Substitutions in a minibinder directed at ribosomal protein bL21

The target was bL21, a protein of the bacterial large ribosomal subunit: MEAVVRTGGKQYLIKEGDRILIEKTGSDVGTEIRFDDILMISDNKKILSDPSELKSFKVSAKVLSNDKGKKLKVFKFRRRQNSKTLNGHRQSYQTVEITSISKGKKK

The starting design was a helical minibinder of 69 residues: GDAEFERLARIIEESSPEELYRNRREIIRMANEAVEAEGGSPEAEHRETALLRYMFARIREALERAANQ

Backbone model:
Amino acid sequence: MEAVVRTGGKQYLIKEGDRILIEKTGSDVGTEIRFDDILMISDNKKILSDPSELKSFKVSAKVLSNDKGKKLKVFKFRRRQNSKTLNGHRQSYQTVEITSISKGKKK
Amino acid sequence: GDAEFERLARIIEESSPEELYRNRREIIRMANEAVEAEGGSPEAEHRETALLRYMFARIREALERAANQ
Repeated sequence: MEAVVRTGGKQYLIKEGDRILIEKTGSDVGTEIRFDDILMISDNKKILSDPSELKSFKVSAKVLSNDKGKKLKVFKFRRRQNSKTLNGHRQSYQTVEITSISKGKKK
Repeated sequence: GDAEFERLARIIEESSPEELYRNRREIIRMANEAVEAEGGSPEAEHRETALLRYMFARIREALERAANQ
């Protein structure tokens, strides 16, 4: 069973046991979180994409670590070109592990 | 930028639903990269969501038609 979830304005194709890098949530390392914004559920060549059907599913993950910055997209290579302070440029991310994708009651 | 989103839209429109399903992970990755190239703007995020919803709808409808055979 796979799901596509939206978190932090981006979308991730996941299944149980997957580890993904997402934008930092308000939850600490070791906390279980739930993805509320599910765009698709896929099981045995059946796809659910209707919002009413998707509301019956729950996707849970555990926060494994805090991570910093984008890997390759943003460089401060030319710091001399702009002498004013570059603020807020280091974006915070978290690695989470998908713990369950299951059909449950609407939250 | 805009060129990246135009390329993505073309891929989603021109690919068969089977190709879209097969390549969904790569297409989602490309969409996320396009959002990052735009600096993660709300406009870019909205555009990504719309494109991916359209892709999933195409795949879903194709699978439903096959199941009715």

The binder's second and third helices lay against a site formed largely by strands of the target. Helix 2 met the target's Glu2, Lys10, Gln11 and Leu13, while helix 3 ran from Gly9 and Gln11 across the hydrophobic Val4, Met40 and Ile47. All structures and changes in binding described here came from computation, not experiment. Each candidate was built on the best design so far, the incumbent, and compared with it. Substitutions always refer to the binder.

(1) The first candidate carried E48Q in helix 3, where the glutamate had packed against the target's Gln11. It was predicted to boost binding greatly and became the incumbent. Gln48 kept the same contact, so the contacts alone did not explain the gain. An amide may have suited this position because it can both donate and accept hydrogen bonds, with no charge to bury.

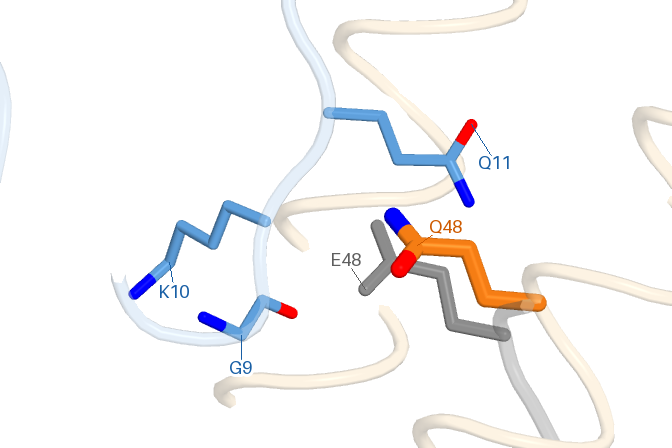
E48Q beside the target's Gly9, Lys10 and Gln11, with the old side chain in gray, the new one in orange and target residues in blue. Here and below, any dashes link polar atoms that lie close in one sampled model; the discussion ignores those that don't recur across predictions.

(2) A31G in helix 2 was combined with E45M and T49D in helix 3. Ala31 had no steady target contact, Glu45 rested on the target's Gly9, and Thr49 hydrogen-bonded to its Arg6 and Gln11. The set was expected to enhance affinity, and all three were carried forward. Asp49 formed a salt bridge with Arg6, kept the bond to Gln11 and touched Leu39. Met45 packed on Arg6 and Gly9, and its backbone hydrogen-bonded to Arg6. The binder's Gln48 also bonded to Arg6, and its Leu52 gained contact with Val4 and Leu39. This network around the arginine was the likely benefit, although the candidate did not separate the substitutions.

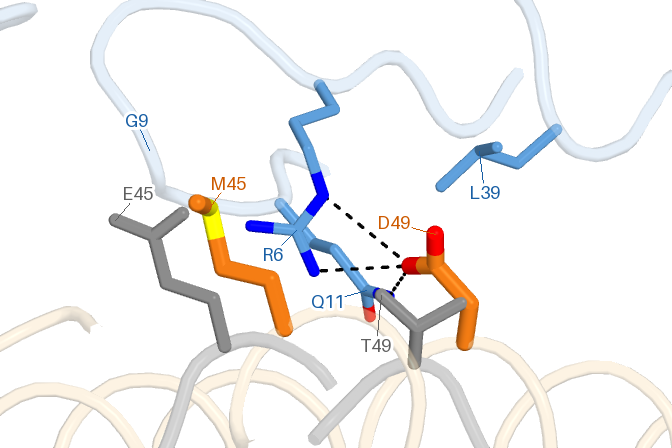
T49D and E45M with the target's Arg6, Gly9, Gln11 and Leu39.

(3) F5M and I11V in helix 1 and I27V in helix 2 replaced residues with no steady target contact. Together they were predicted to diminish binding. The new side chains also stayed clear of the target, but the binder's Leu52 lost Val4 and Leu39, and its Phe56 lost Ile47. Several smaller hydrophobic residues at once may have shifted the packing of the helices.

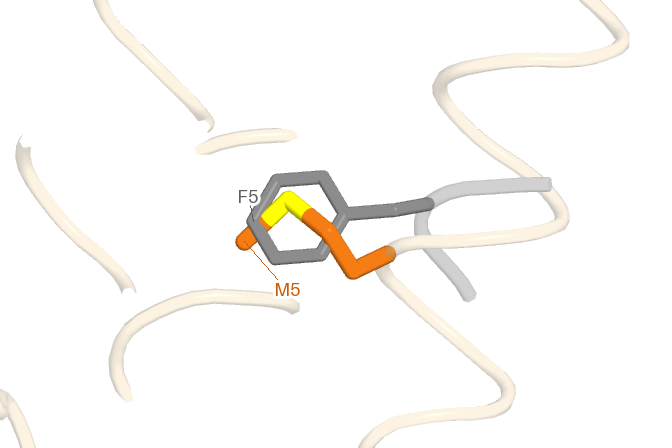
F5M, with no target residue near enough to be drawn.

(4) G1S and D2S at the amino terminus accompanied F5M and, in helix 3, L63M. Of the old residues only Leu63 touched the target, at Lys45 and Ile47. Affinity was expected to rise, and this candidate became the incumbent with all four substitutions. Met63 kept the same partners and the others made no steady contact, leaving the gain unexplained and impossible to assign to one change.

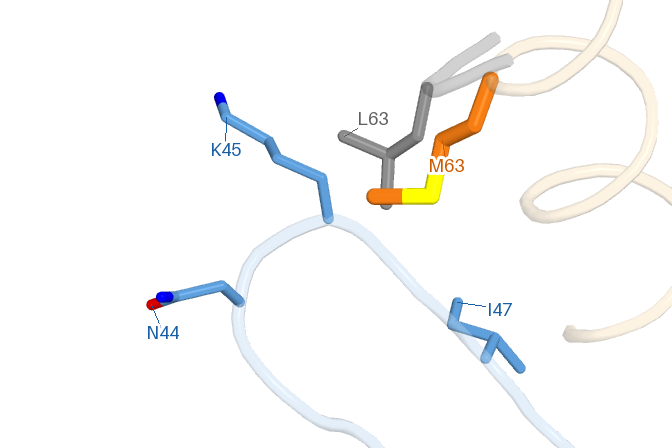
L63M near the target's Asn44, Lys45 and Ile47.

(5) E4Y and I11V in helix 1 were tried with H46R in helix 3, all at positions without steady target contact. Predicted binding was essentially unchanged, and the incumbent stayed. None of the replacements engaged the target either.

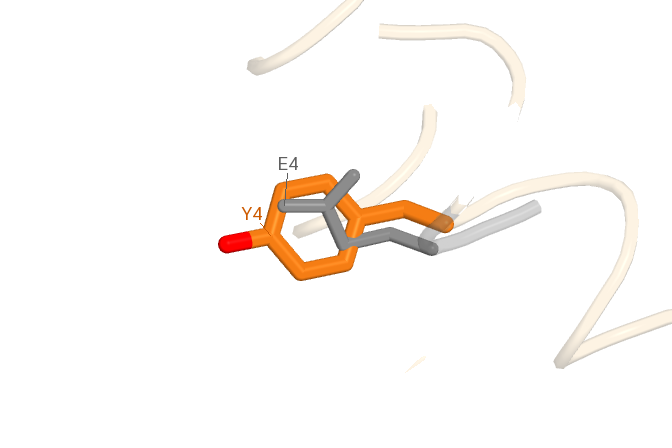
E4Y, with no target residue within drawing range.

(6) L52Y altered a helix 3 leucine that packed on the target's Val4, Gln11 and Leu39. The substitution was expected to reduce affinity and was discarded. Tyr52 retained only Gln11, while the binder's Met45 lost its backbone bond to Arg6 and Asp49 lost Leu39. New contacts of the binder's Ile28 with Tyr12 and Met63 with Lys46 did not compensate. The larger, rigid ring probably fitted poorly where leucine had nestled.

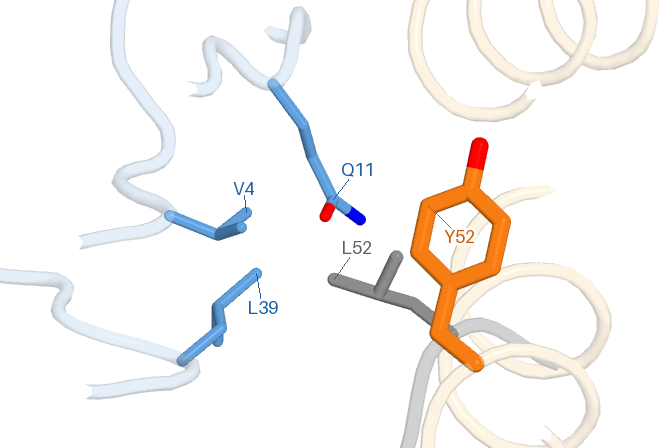
L52Y with the target's Val4, Gln11 and Leu39.

(7) S15G, in a loop, was joined by H46R and E61D in helix 3. None of the original residues touched the target steadily. The combination was predicted to diminish binding sharply. The replacements made no steady contacts, yet the binder's Met45 and Gln48 both lost hold of the target's Arg6, while its Glu36 gained a salt bridge with Lys10. Since glycine and aspartate favor helices less than the residues they replaced, an indirect change in the binder's shape was possible.

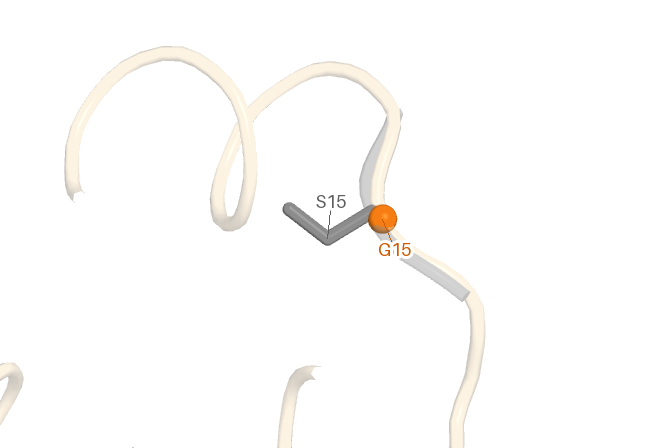
S15G, with no target residue close enough to show.

(8) E4Y was next made alone, replacing a helix 1 glutamate that lay clear of the target. It was expected to leave affinity about the same and was not retained. Tyr4 found no partner, consistent with a position outside the interface.

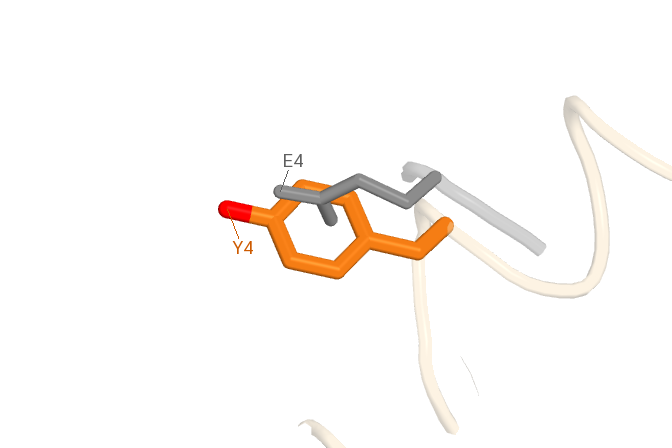
E4Y as a single substitution, with no target residue near enough to appear.

(9) R25L replaced a helix 2 arginine that packed on the target's Leu13, hydrogen-bonded to its backbone and lay near the like-charged Lys15. No appreciable change in binding was predicted, so Arg25 stayed. Leucine preserved the packing, and the loss of the hydrogen bond may have been offset by relief of charge repulsion.

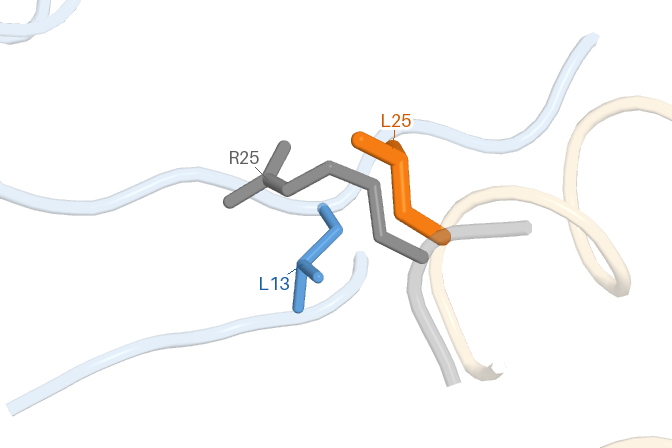
R25L against the target's Leu13.

(10) This candidate combined G31A, M45Q, Q48E and E61D. Gly31 and Glu61 had no steady contacts, whereas Met45 engaged the target's Arg6 and Gly9, and Gln48 hydrogen-bonded to Arg6 and Gln11. A large reduction in affinity was expected. Gln45 merely grazed Gly9, and Glu48 kept Gln11 but lost Arg6 despite its complementary charge. The binder's Asp49 lost Gln11 and Leu39, and Arg25 lost its bond to Leu13, though new contacts appeared at Lys10 and Ile47. Disruption around Arg6 was the likely cause, but no single substitution could be blamed.

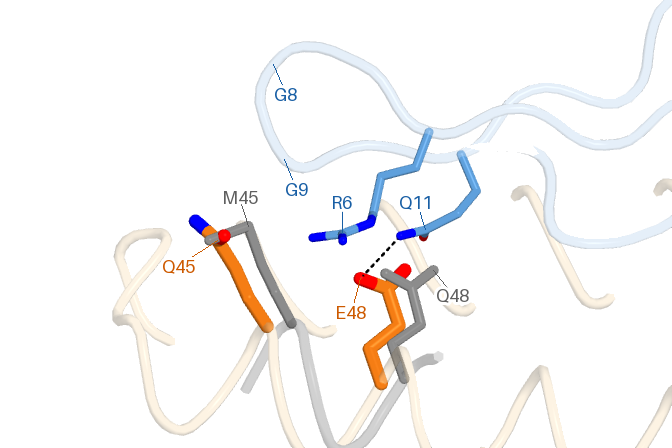
Q48E and M45Q with the target's Arg6, Gly8, Gly9 and Gln11.

(11) E61D alone shortened a helix 3 side chain that had no steady target contact. Binding was predicted to hold level, and the incumbent remained. Asp61 likewise stayed off the target, and by itself could not account for the losses in candidates 7 and 10.

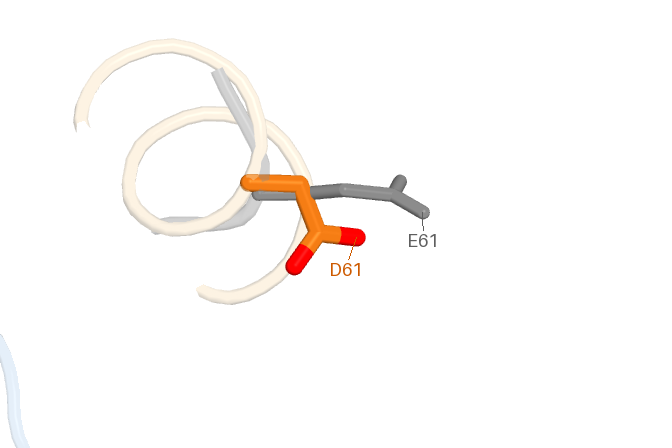
E61D, with no target residue within drawing range.

(12) S15G, I27V and H46R again changed positions that did not steadily touch the target. Expected affinity hardly moved, and none was kept. The only new contact was a hydrogen bond from the binder's Arg60 to the backbone of the target's Ile47. Taken with candidate 11, this suggested that the loss in candidate 7 depended on that particular combination.

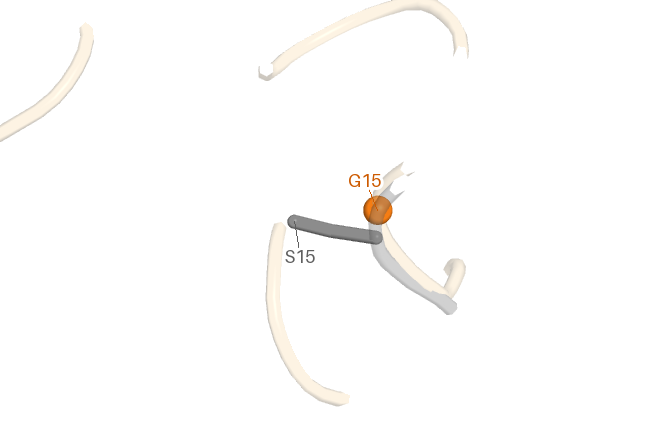
S15G, shown without target residues because none lay close enough.

(13) M45W replaced the methionine that packed on the target's Arg6 and Gly9 and bonded to Arg6 through its backbone. This was predicted to diminish binding severely. Trp45 kept the packing but not the hydrogen bond, and the binder's Leu52 lost Val4 and Leu39, although Glu36 paired with Lys10. The bulky indole may have displaced helix 3 from a position that flexible methionine allowed.

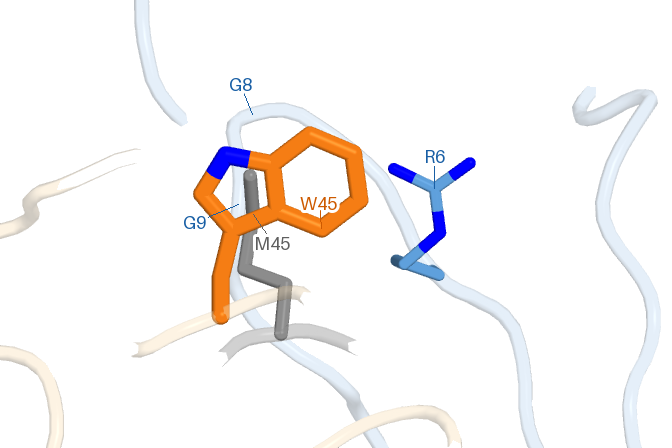
M45W beside the target's Arg6, Gly8 and Gly9.

(14) I59T was made in helix 3, where the isoleucine packed on the target's Ile47. The change was expected to reduce affinity. Thr59 still touched Ile47, but the binder's Phe56 no longer did, and Leu52 lost Val4 and Leu39. A smaller, polar side chain probably supported this hydrophobic stretch less well.

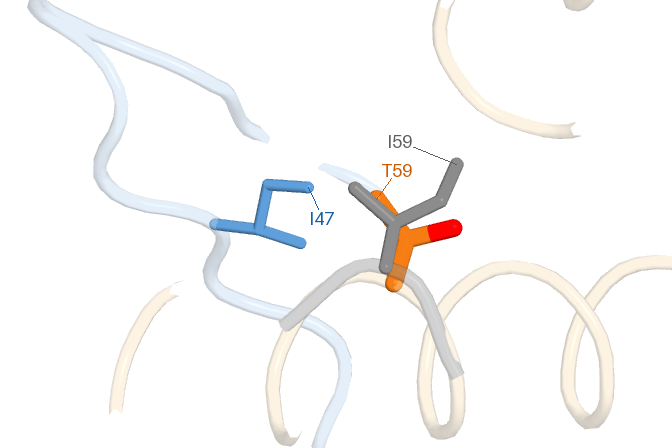
I59T against the target's Ile47.

(15) D49A removed the aspartate that formed a salt bridge with the target's Arg6, hydrogen-bonded to Gln11 and packed on Leu39, close to the like-charged Asp37. Predicted binding fell steeply. Ala49 scarcely reached Arg6 or Gln11, and the binder's Met45 and Gln48 lost Arg6 as well, with Glu36 again pairing with Lys10. The carboxylate had apparently held the arginine in place for its neighbors.

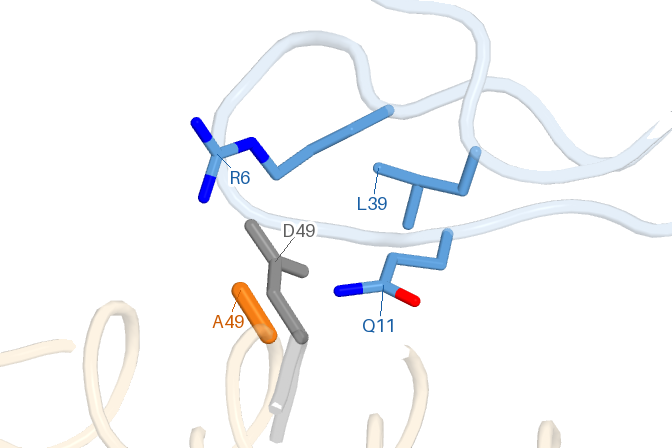
D49A with the target's Arg6, Gln11 and Leu39.

(16) E36D in helix 2 was combined with D49I and F56Y. Glu36 had no steady contact in the incumbent, Asp49 engaged the target's Arg6, Gln11 and Leu39, and Phe56 packed on Val4, Met40 and Ile47. The set was expected to reduce affinity greatly. Asp36 gained a salt bridge with Lys10, but Tyr56 lost Ile47, Ile49 only packed on Arg6, and Met45 and Gln48 again released the arginine. The resemblance to D49A implicated position 49, although the other substitutions may have contributed.

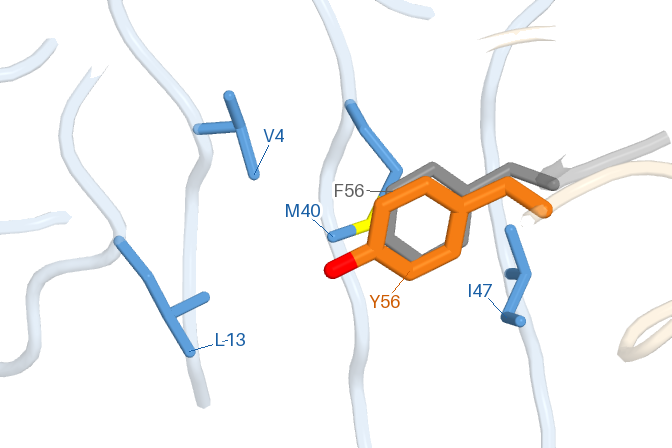
F56Y among the target's Val4, Leu13, Met40 and Ile47.

(17) D49T restored the starting residue in place of the aspartate paired with the target's Arg6. It was predicted to diminish binding, though less than alanine had. Thr49 hydrogen-bonded to Arg6 and Gln11, but the salt bridge and the Leu39 contact were gone. The binder's Met45 and Gln48 lost Arg6, while Met63 gained Lys46. A neutral hydroxyl thus seemed only a partial replacement for the charge.

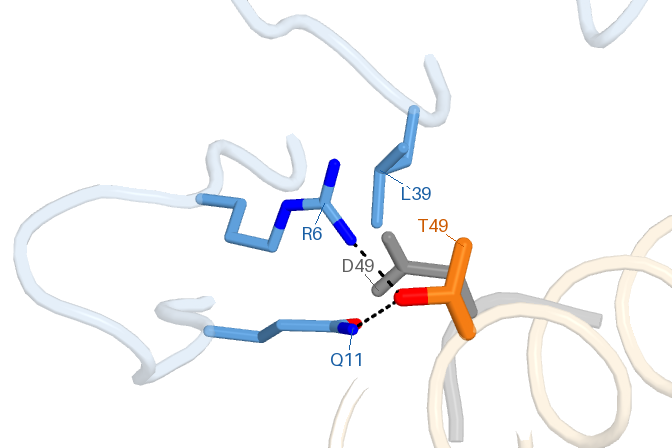
D49T with the target's Arg6, Gln11 and Leu39.

The best design overall was candidate 4, which carried G1S, D2S, F5M, A31G, E45M, E48Q, T49D and L63M. Its interface was modelled with confidence, and it was predicted to bind far better than the starting design.

Its sequence was: SSAEMERLARIIEESSPEELYRNRREIIRMGNEAVEAEGGSPEAMHRQDALLRYMFARIREAMERAANQ

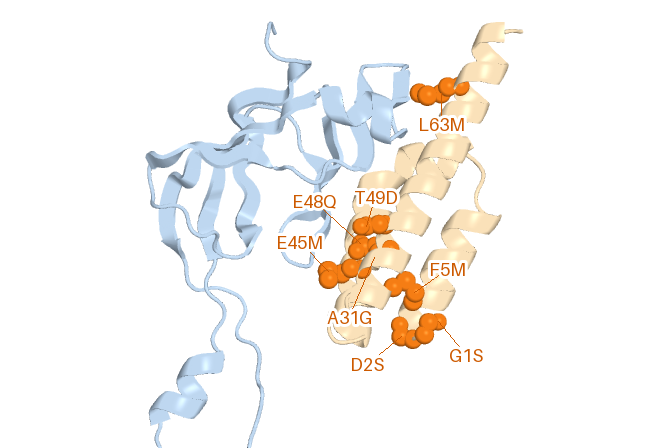
The final complex, with the target in pale blue, the binder in pale orange and side chains that differ from the start as orange spheres.

The predictions favored a binder whose third helix gathered around the target's Arg6 and Gln11, with a negatively charged aspartate at position 49, a neutral amide at 48 and a flexible methionine at 45. Further along, they favored hydrophobic packing, with leucine at 52 against Val4 and Leu39 and isoleucine at 59 against Ile47. Phe56 and Met63 completed this surface, though neither was varied alone. On helix 2, Arg24 paired with the target's Glu2, Ile28 and Asn32 met Gln11, and position 25 accepted arginine or leucine against Leu13. The predictions disfavored removing the charge at 49, restoring glutamate at 48, placing large aromatic rings at 45 or 52, and putting a small polar residue at 59. A salt bridge to Lys10 never made up for losses around Arg6, and substitutions away from the interface, although often tolerated, could reduce predicted binding in combination.